# Substitutions in a helical minibinder against recombination endonuclease VII

Target, recombination endonuclease VII: MTSRRPGTRPCTRCQRNRAERFFTSSRGRVCSTCRKKARSKASHEARVQAAYGLLPGEYDRLFEHQGGRCGICGGTRRQRLSVDHCHRTHLVRGLLCRMCNGRLLTAARDRPEILRAAADYLEDPPAQRHLGPRYHQDKEGHGDPAR

Starting binder, 67 residues: NEDLEEYKFDAREYMELIILYKRLIREMEESGDYDRADYRYLKNQLSEYQEDYEEALELVELEEAQQ

Folding the sequences together gives this model.
């Protein structure tokens, strides 16, 4: 095999063909994008260790224990899950996605009784129990289009 | 480019969280009636979201430079 495109070669980390300017030298095998991601991951791990007292590797162990998924919704993302802690005790509880940690628990003021009440409400809504089905009308007057 | 779109999405999500947390903090400060633990939590999370936003932007810029 003799030919390859001049000025490009694959990054061994992401497997993408990259122009030579994205490598530190003609012998470099990992592109600048992948090196930036690695530095960002290392910086994140250091911050998590300083803020929450996790020993080296413990974030990754917790991540793997949770199957790479948010501890509440089970969703996956390519970006890092947040370390969650109790607002009152400061104890680390697990890893959550930005929606569950940043919005869901904050809206519930970190109180389990509010979350339980919300789940109960969704499973047995008062309007449906006492009135039967009623449907929201959109701006064009449509209710339940499946009816 | 999938990576570029992912980094842009992350930056947008972090900016939305920054805006929300600044609003919640401002409302607490103006009312004066708030739980101190919740206040400190919001302030700390705002700082972390700001750092996450800057990291996402750096990845957007690096990926755009490869265009």
């Amino acid at each position: 095999m003799t030919s390859r495109r001049p000025g490009t070669r694959p990054c061994t980390r992401c497997q993408r063909n990259r122009a030579e300017r994205f490598f530190t030298s003609s012998r470099g095998r990992v592109c600048s994008t992948c090196r930036k991601k690695a530095r960002s991951k290392a910086s994140h791990e250091a911050r998590v260790q300083a803020a929450y007292g996790l020993l080296p590797g413990e974030y990754d162990r917790l991540f793997e224990h949770q199957g790479g998924r948010c501890g509440i919704c089970g969703g996956t993302r390519r970006q890092r899950l947040s370390v969650d802690h109790c607002h009152r005790t400061h104890l680390v509880r697990g890893l959550l996605c930005r929606m569950c940690n940043g919005r869901l628990l904050t809206a519930a003021r970190d109180r389990p009784e509010i979350l339980r009440a919300a789940a109960d409400y969704l499973e047995d809504p008062p309007a449906q129990r006492h009135l039967g089905p009623r449907y929201h009308q959109d701006k064009e007057g449509h209710g339940d289009p499946a009816r | 480019n999938e990576d570029l779109e992912e980094y842009k999405f992350d930056a947008r999500e972090y900016m939305e969280l920054i805006i929300l947390y600044k609003r919640l903090i401002r409302e607490m400060e103006e009312s004066g009636d708030y739980d101190r633990a919740d206040y400190r939590y919001l302030k700390n999370q705002l700082s972390e979201y700001q750092e996450d936003y800057e990291e996402a932007l750096e990845l957007v810029e690096l990926e755009e430079a490869q265009q």

The target site included helical segments spanning S32 to R47 and R98 to R103, strand residues R16, R18 and H85, and loops bearing F22, R78 to R80, H87 and R109. Every structure and binding effect described here was computed, not measured.

Each design made substitutions in the two-helix binder and was compared with the baseline, the best design up to that point. Substitutions were carried forward only when their design became the baseline.

## The second helix

Design 1 made L59I and E63H in helix 2. The starting binder could not be placed reliably on the target, so its contacts were unknown. The pair was inferior by the score. Placement remained uncertain, leaving no structural explanation.

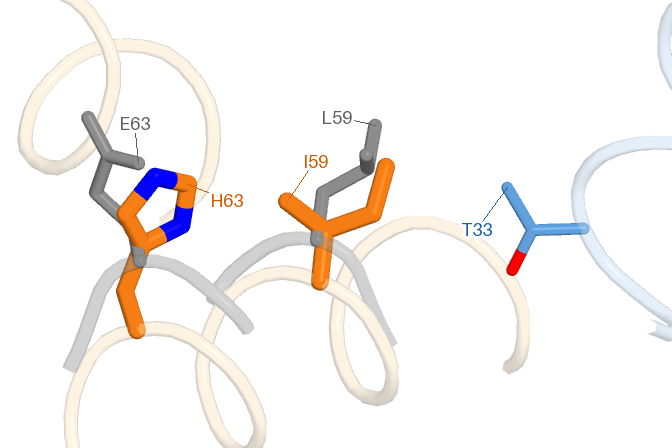
L59I and E63H near target T33, with the old binder laid onto the new pose; old side chains are gray, new ones orange and target residues blue. In every panel, a dashed line is a polar contact in that particular model; a bond that most other predictions lack is treated as absent in the text.

Design 2 tried A37L, enlarging a helix 2 residue with no known partner. Predicted affinity decreased, again without a dependable structure to show why.

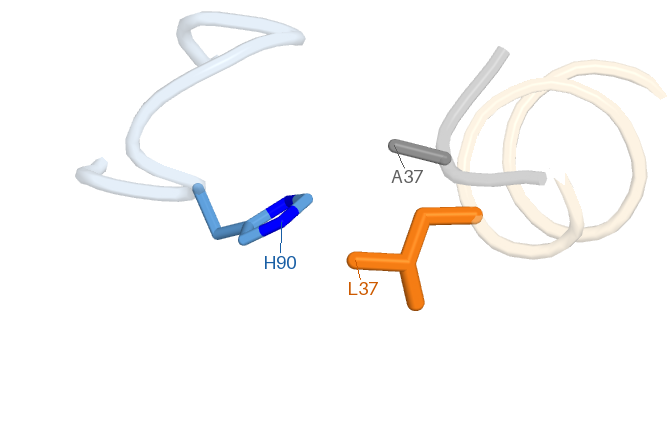
A37L near target H90, with the old binder laid onto the new pose.

Design 3 paired A37L with Q66Y at the far end of that helix, where contacts were equally unknown. The predicted effect was negative, and the binding mode stayed unresolved.

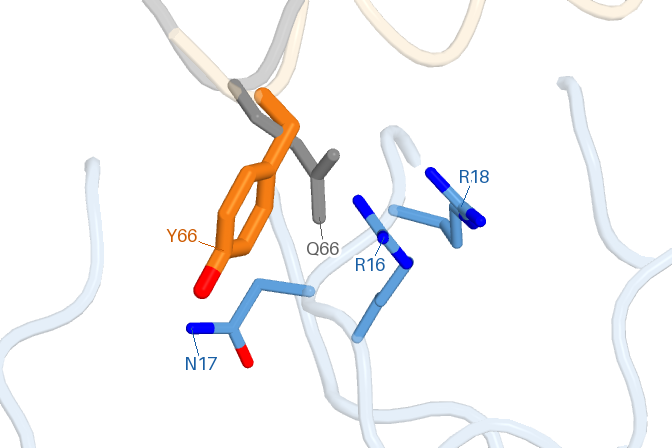
Q66Y near target R16, N17 and R18, with the old binder laid onto the new pose.

Design 4 made D52E, lengthening an acidic side chain of undetermined contacts by one methylene. Predicted binding was stronger, and this became the baseline. The binder now had a defined position, with its E52 forming salt bridges to target R47 and R80. The extra reach probably brought the carboxylate within range of both arginines.

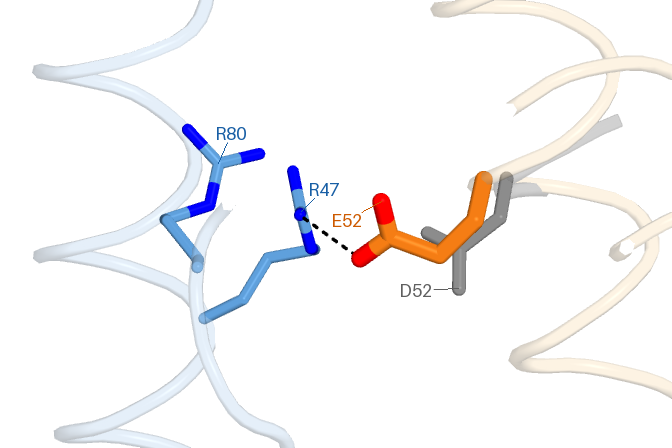
D52E with target R47 and R80.

## Around target R47 and R98 to T106

Design 5 introduced L20D in helix 1, where the leucine had grazed target R103. Predicted affinity decreased sharply, and the binder's position became uncertain. Despite the nearby arginine, aspartate may have been costly because it favors helices less than leucine and offers little nonpolar surface.

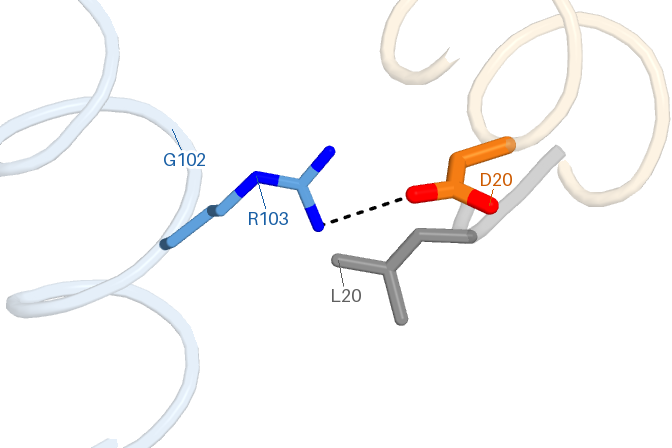
L20D with target G102 and R103.

Design 6 combined L42Y and E51W in helix 2. The leucine had brushed target T106, while the glutamate had lain against target R47 in a salt bridge. By the model, this design was less likely to bind. No reliable complex emerged to show whether either ring was responsible.

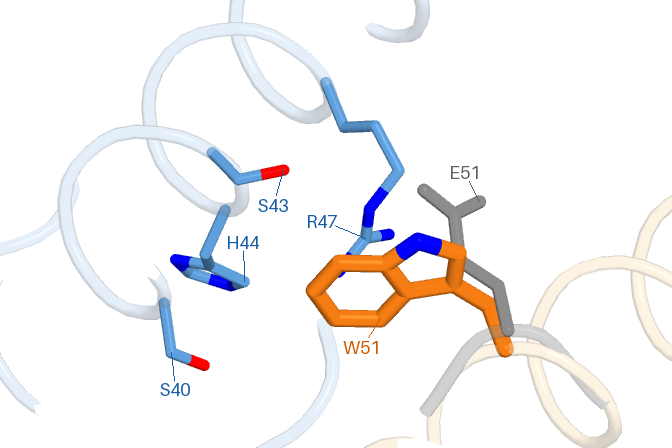
E51W with target S40, S43, H44 and R47.

Design 7 made D10H, Y49L and E52N. In helix 1, D10 had hydrogen-bonded to target Q79 and paired with target R98. Binder Y49 had skimmed target N101 and G102, and binder E52 had bridged target R47 and R80. The result was far inferior by the score and could not be placed with confidence. Removing two acids that faced arginines was a plausible cause.

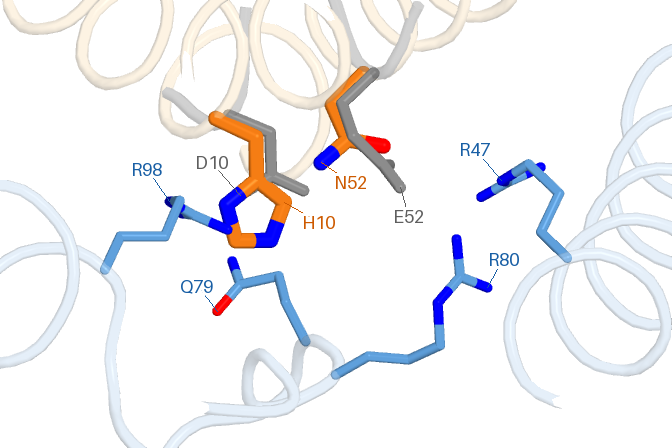
D10H and E52N near target R47, Q79, R80 and R98, with the variant laid onto the earlier pose.

Design 8 spread D38E, E51W and A65E along helix 2. The original acids had formed salt bridges with target R88 and R47, respectively, and the alanine had rested on target F22. Predicted affinity increased, and all three substitutions entered the baseline. Binder E38 hydrogen-bonded to target H87, binder W51 lay against target S43 and R47, and binder E65 still met target F22. An indole can cover much of an arginine side chain, which may have helped, but E51W had also appeared in design 6 and could not be credited alone.

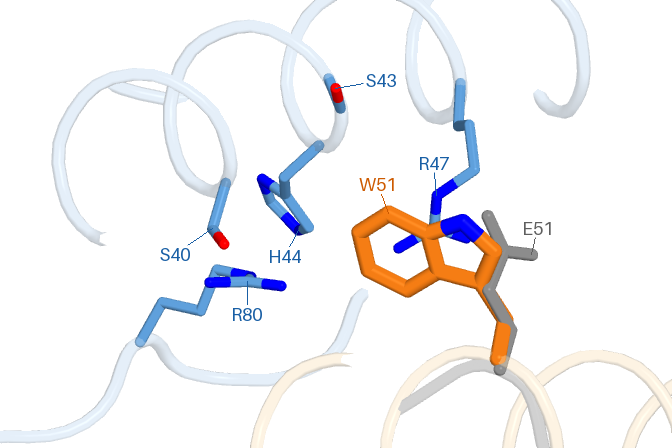
E51W with target S43, H44, R47 and R80.

## Around target R16, R18 and R78

Design 9 made E58D, E63Q and Q67A toward the binder's C terminus. Binder E58 had formed salt bridges with target K36 and R39. Binder E63 had paired with target R16 and R18 and hydrogen-bonded to target T33, while the terminal glutamine had grazed target R18. Predicted binding was weaker. The shorter D58 scarcely reached target K36, and the other two positions held no lasting contact, suggesting that both reach and charge mattered.

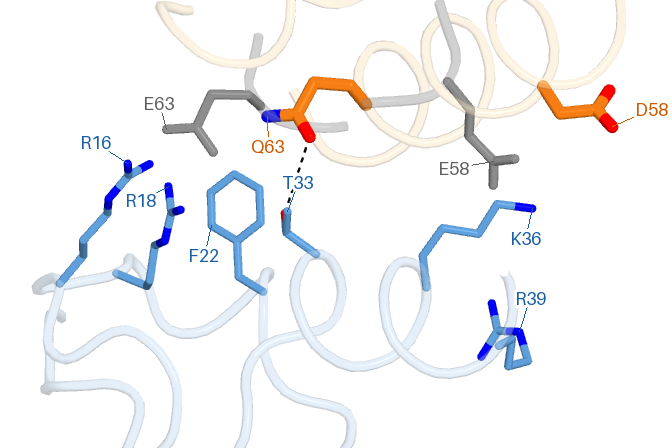
E58D and E63Q with target R16, R18, T33, K36 and R39.

Design 10 combined E6A in helix 1 with D35Y in the connecting loop, replacing acids paired with target R78 and R88, respectively. The predicted effect was negative. The alanine still touched target R78, but the tyrosine found no stable partner. Loss of the salt bridges may have contributed, although the two substitutions were not tested separately.

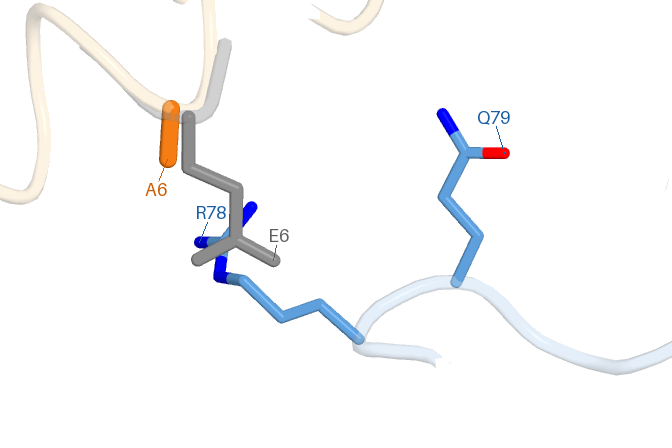
E6A with target R78 and Q79.

Design 11 made L17V and E63R. The helix 1 leucine had rested against target G102 and R103, and the glutamate had engaged target R16, R18 and T33. This design was much less likely to bind, by the model, and lacked a dependable placement. Charge repulsion at position 63 was a likely factor, and valine's shorter reach was another possibility.

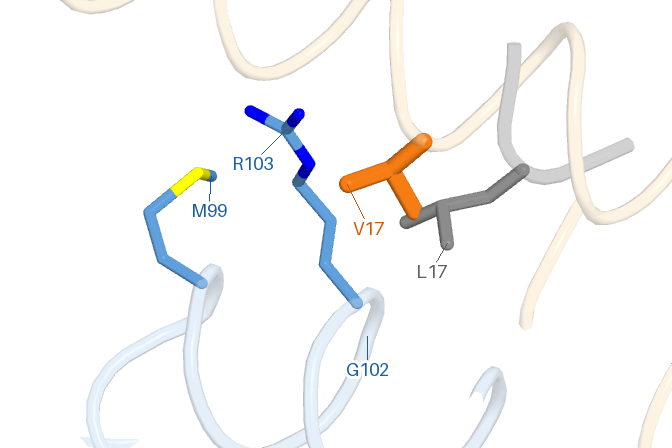
L17V with target M99, G102 and R103.

Design 12 brought together D3E, Y49L and E63N. Binder D3, early in helix 1, had bridged target R16 and R78, sharing the former with binder E63; the tyrosine had lightly met target N101 and G102. Predicted affinity decreased greatly. The new contacts were unresolved, but the result fitted a preference for glutamate at position 63.

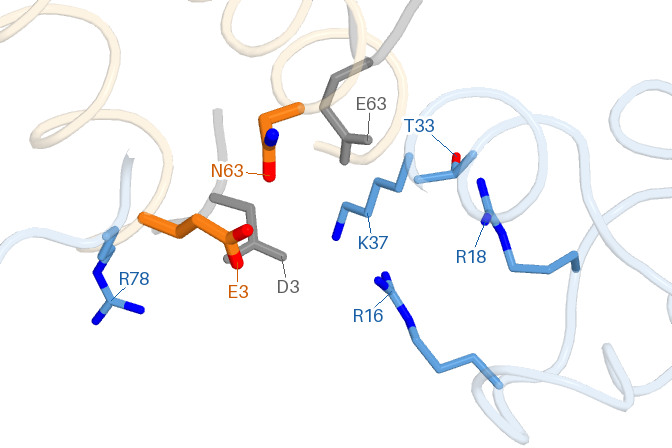
D3E and E63N with target R16, R18, T33 and R78.

## Around target S43, H87 and T106

Design 13 reduced two side chains through L24A and W51F. The helix 1 leucine had made glancing contact with target T106, and the tryptophan had covered target S43 and R47. Predicted binding was much weaker, with no trustworthy complex. Lost nonpolar surface, at the interface or within the binder, was a possible reason.

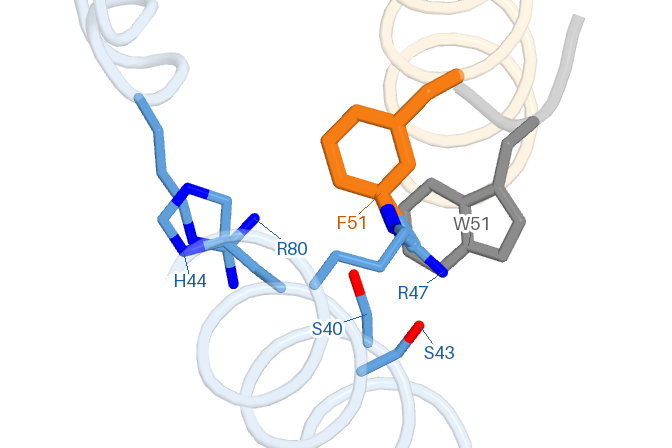
W51F with target S43, H44, R47 and R80.

Design 14 made E38S and Q45L in helix 2. The glutamate had hydrogen-bonded to target H87, and the glutamine had just reached target Y52, H85 and N101. The predicted effect was strongly negative, and the binding mode became unclear. Serine may have been too short, or leucine poorly suited to these polar neighbors.

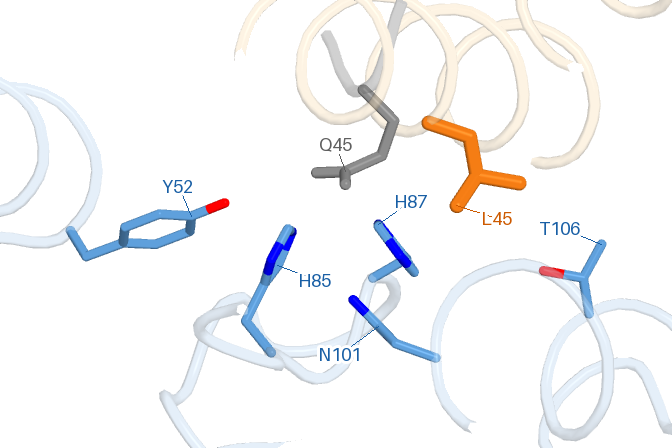
Q45L with target Y52, H85, H87 and N101.

Design 15 combined E6Q and Y41H. The glutamate had formed a salt bridge with target R78; the helix 2 tyrosine had contacted target H85 and H87, hydrogen-bonding to the latter. The design was superior by the score and became the baseline. Binder Q6 stayed against target R78 without the salt bridge, and binder H41 kept the hydrogen bond. Elsewhere, binder W51 gained contact with target H44 and R80, while binder E52 lost its bridge to target R47. The benefit may therefore have come indirectly, through better seating of the tryptophan.

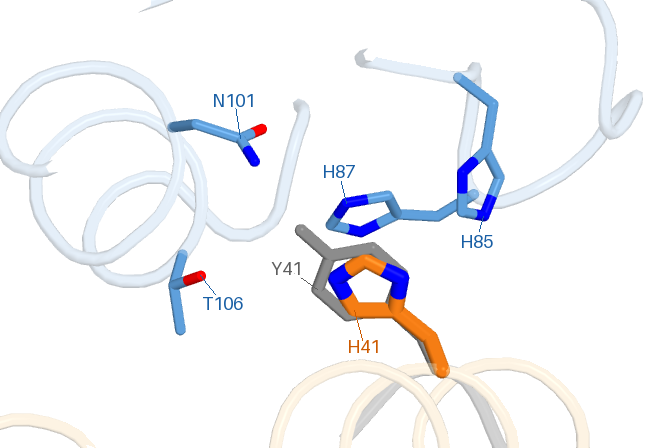
Y41H with target H85, H87, N101 and T106.

Design 16 made L42Y and S47A, at helix 2 positions that had only brushed target T106 and R47, respectively. The predicted effect was positive, and both joined the baseline. The tyrosine settled against target T106, while the alanine remained marginal. Binder E38 gained a salt bridge to target R109, although it and binder H41 lost their hydrogen bonds to target H87. Fuller packing or alanine's preference for helices could have helped. Given design 6, any benefit of L42Y may have depended on the surrounding sequence.

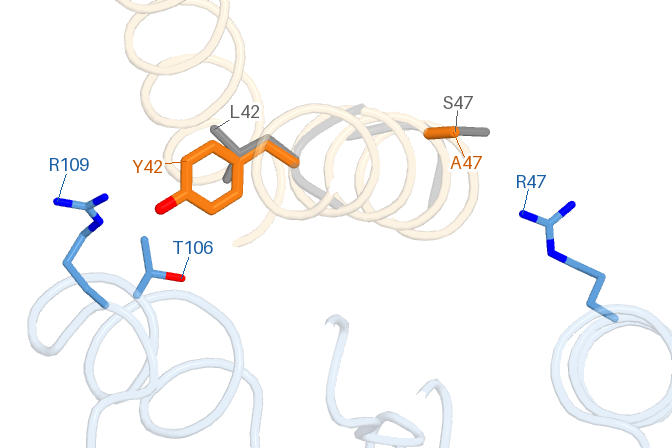
L42Y and S47A with target R47, T106 and R109.

## The first helix and binder position 51

Design 17 made Y7W, Y21H and W51E. Binder Y7 had touched target T33, binder Y21 had hydrogen-bonded to target T106 and the G102 backbone, and the tryptophan had spanned target S43, H44, R47 and R80. Predicted binding was far weaker. The new W7 added contact with target K37, but binder H21 missed the backbone bond and binder E51 engaged only target R47. These losses probably outweighed the glutamate's new salt bridge.

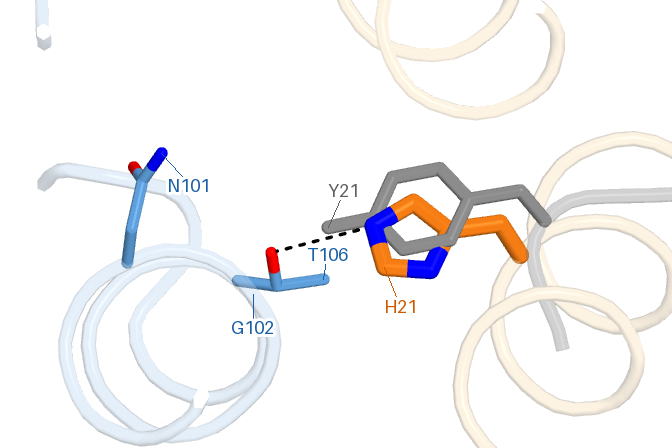
Y21H with target N101, G102 and T106.

Design 18 paired D10R with L17M. The aspartate had formed a salt bridge with target R98, and the leucine had nestled against target R98, G102 and R103. By the score, the design was far inferior. The arginine reached target Q79 and the R78 backbone, while the methionine retained target G102 and R103. Neither engaged target R98, which plausibly explained the decline.

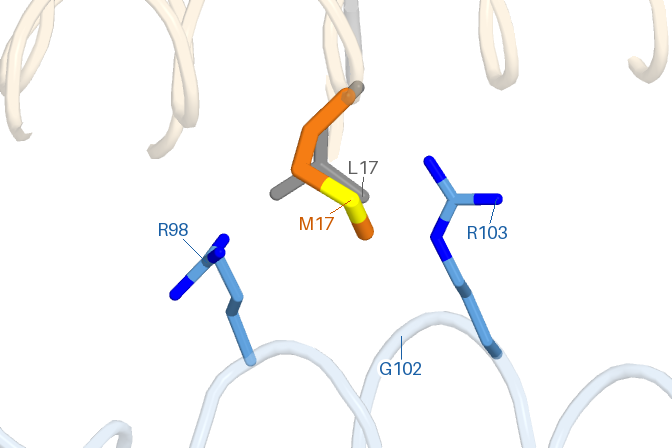
L17M with target R98, G102 and R103.

Design 19 combined R23A, at a helix 1 position without a persistent target contact, with W51E, replacing the ring that covered target S43, H44, R47 and R80. Predicted affinity decreased steeply. Binder E51 made only a salt bridge to target R47, and new helix 1 contacts with target K37 and M99 did not compensate. Lost tryptophan packing was the likeliest reason, though R23A could have affected the binder's own fold.

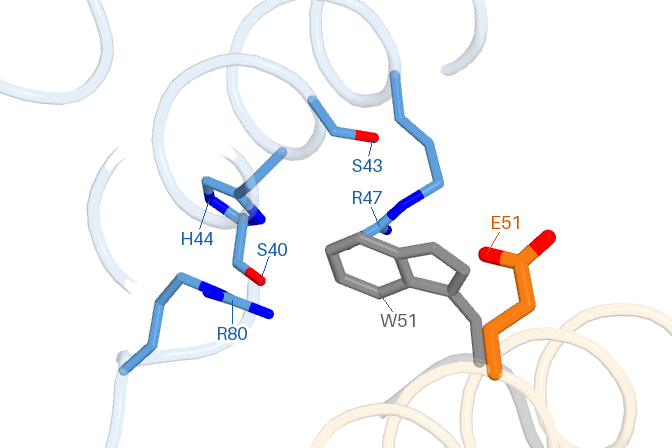
W51E with target S43, H44, R47 and R80.

## The whole interface

Design 16 was the best overall, carrying E6Q, D38E, Y41H, L42Y, S47A, E51W, D52E and A65E. Its predicted binding was far stronger than that of the starting binder, and its interface was modelled with confidence.

Final binder: NEDLEQYKFDAREYMELIILYKRLIREMEESGDYDRAEYRHYKNQLAEYQWEYEEALELVELEEEQQ

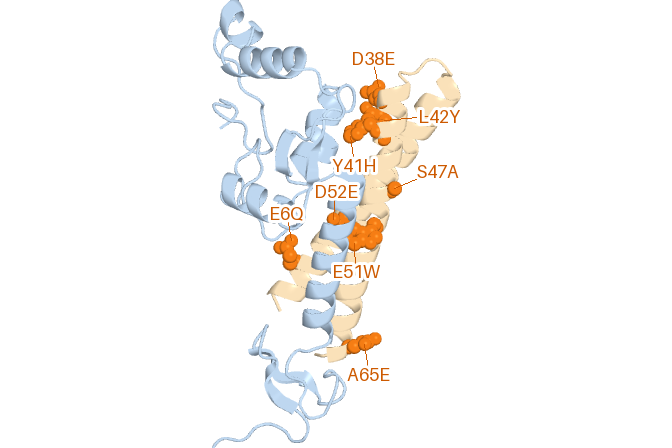
The final complex, with the target pale blue, the binder pale orange and side chains that differ from the start as orange spheres.

The predictions favored acidic side chains positioned to reach this target's many basic residues. Glutamate at binder position 52, facing target R80, was the only gain isolated by a single substitution. Binder D3, D10 and E16 paired with target R16 and R78, with R98, and with R103, respectively. Along helix 2, binder E38 met target R109, binder E48 met target R47, binder E55 and E58 met target K36, and binder E63 met target R16 and R18.

Between these charges, the favored binder supplied close packing: tryptophan at 51 across target S43, H44, R47 and R80, leucine at 17 and tyrosine at 21 around target G102, histidine at 41 against target H87, and tyrosine at 42 against target T106. Binder L59, L62 and Q66 covered the target helix from S32 to K37.

The predictions disfavored aspartate at binder position 20, as well as designs that neutralized or reversed the charge at 10, 52 or 63 or shrank W51, although those lessons came from combined substitutions. Not every salt bridge was needed: the favored design gave them up at positions 6 and 51, keeping the packing at one and broadening it at the other.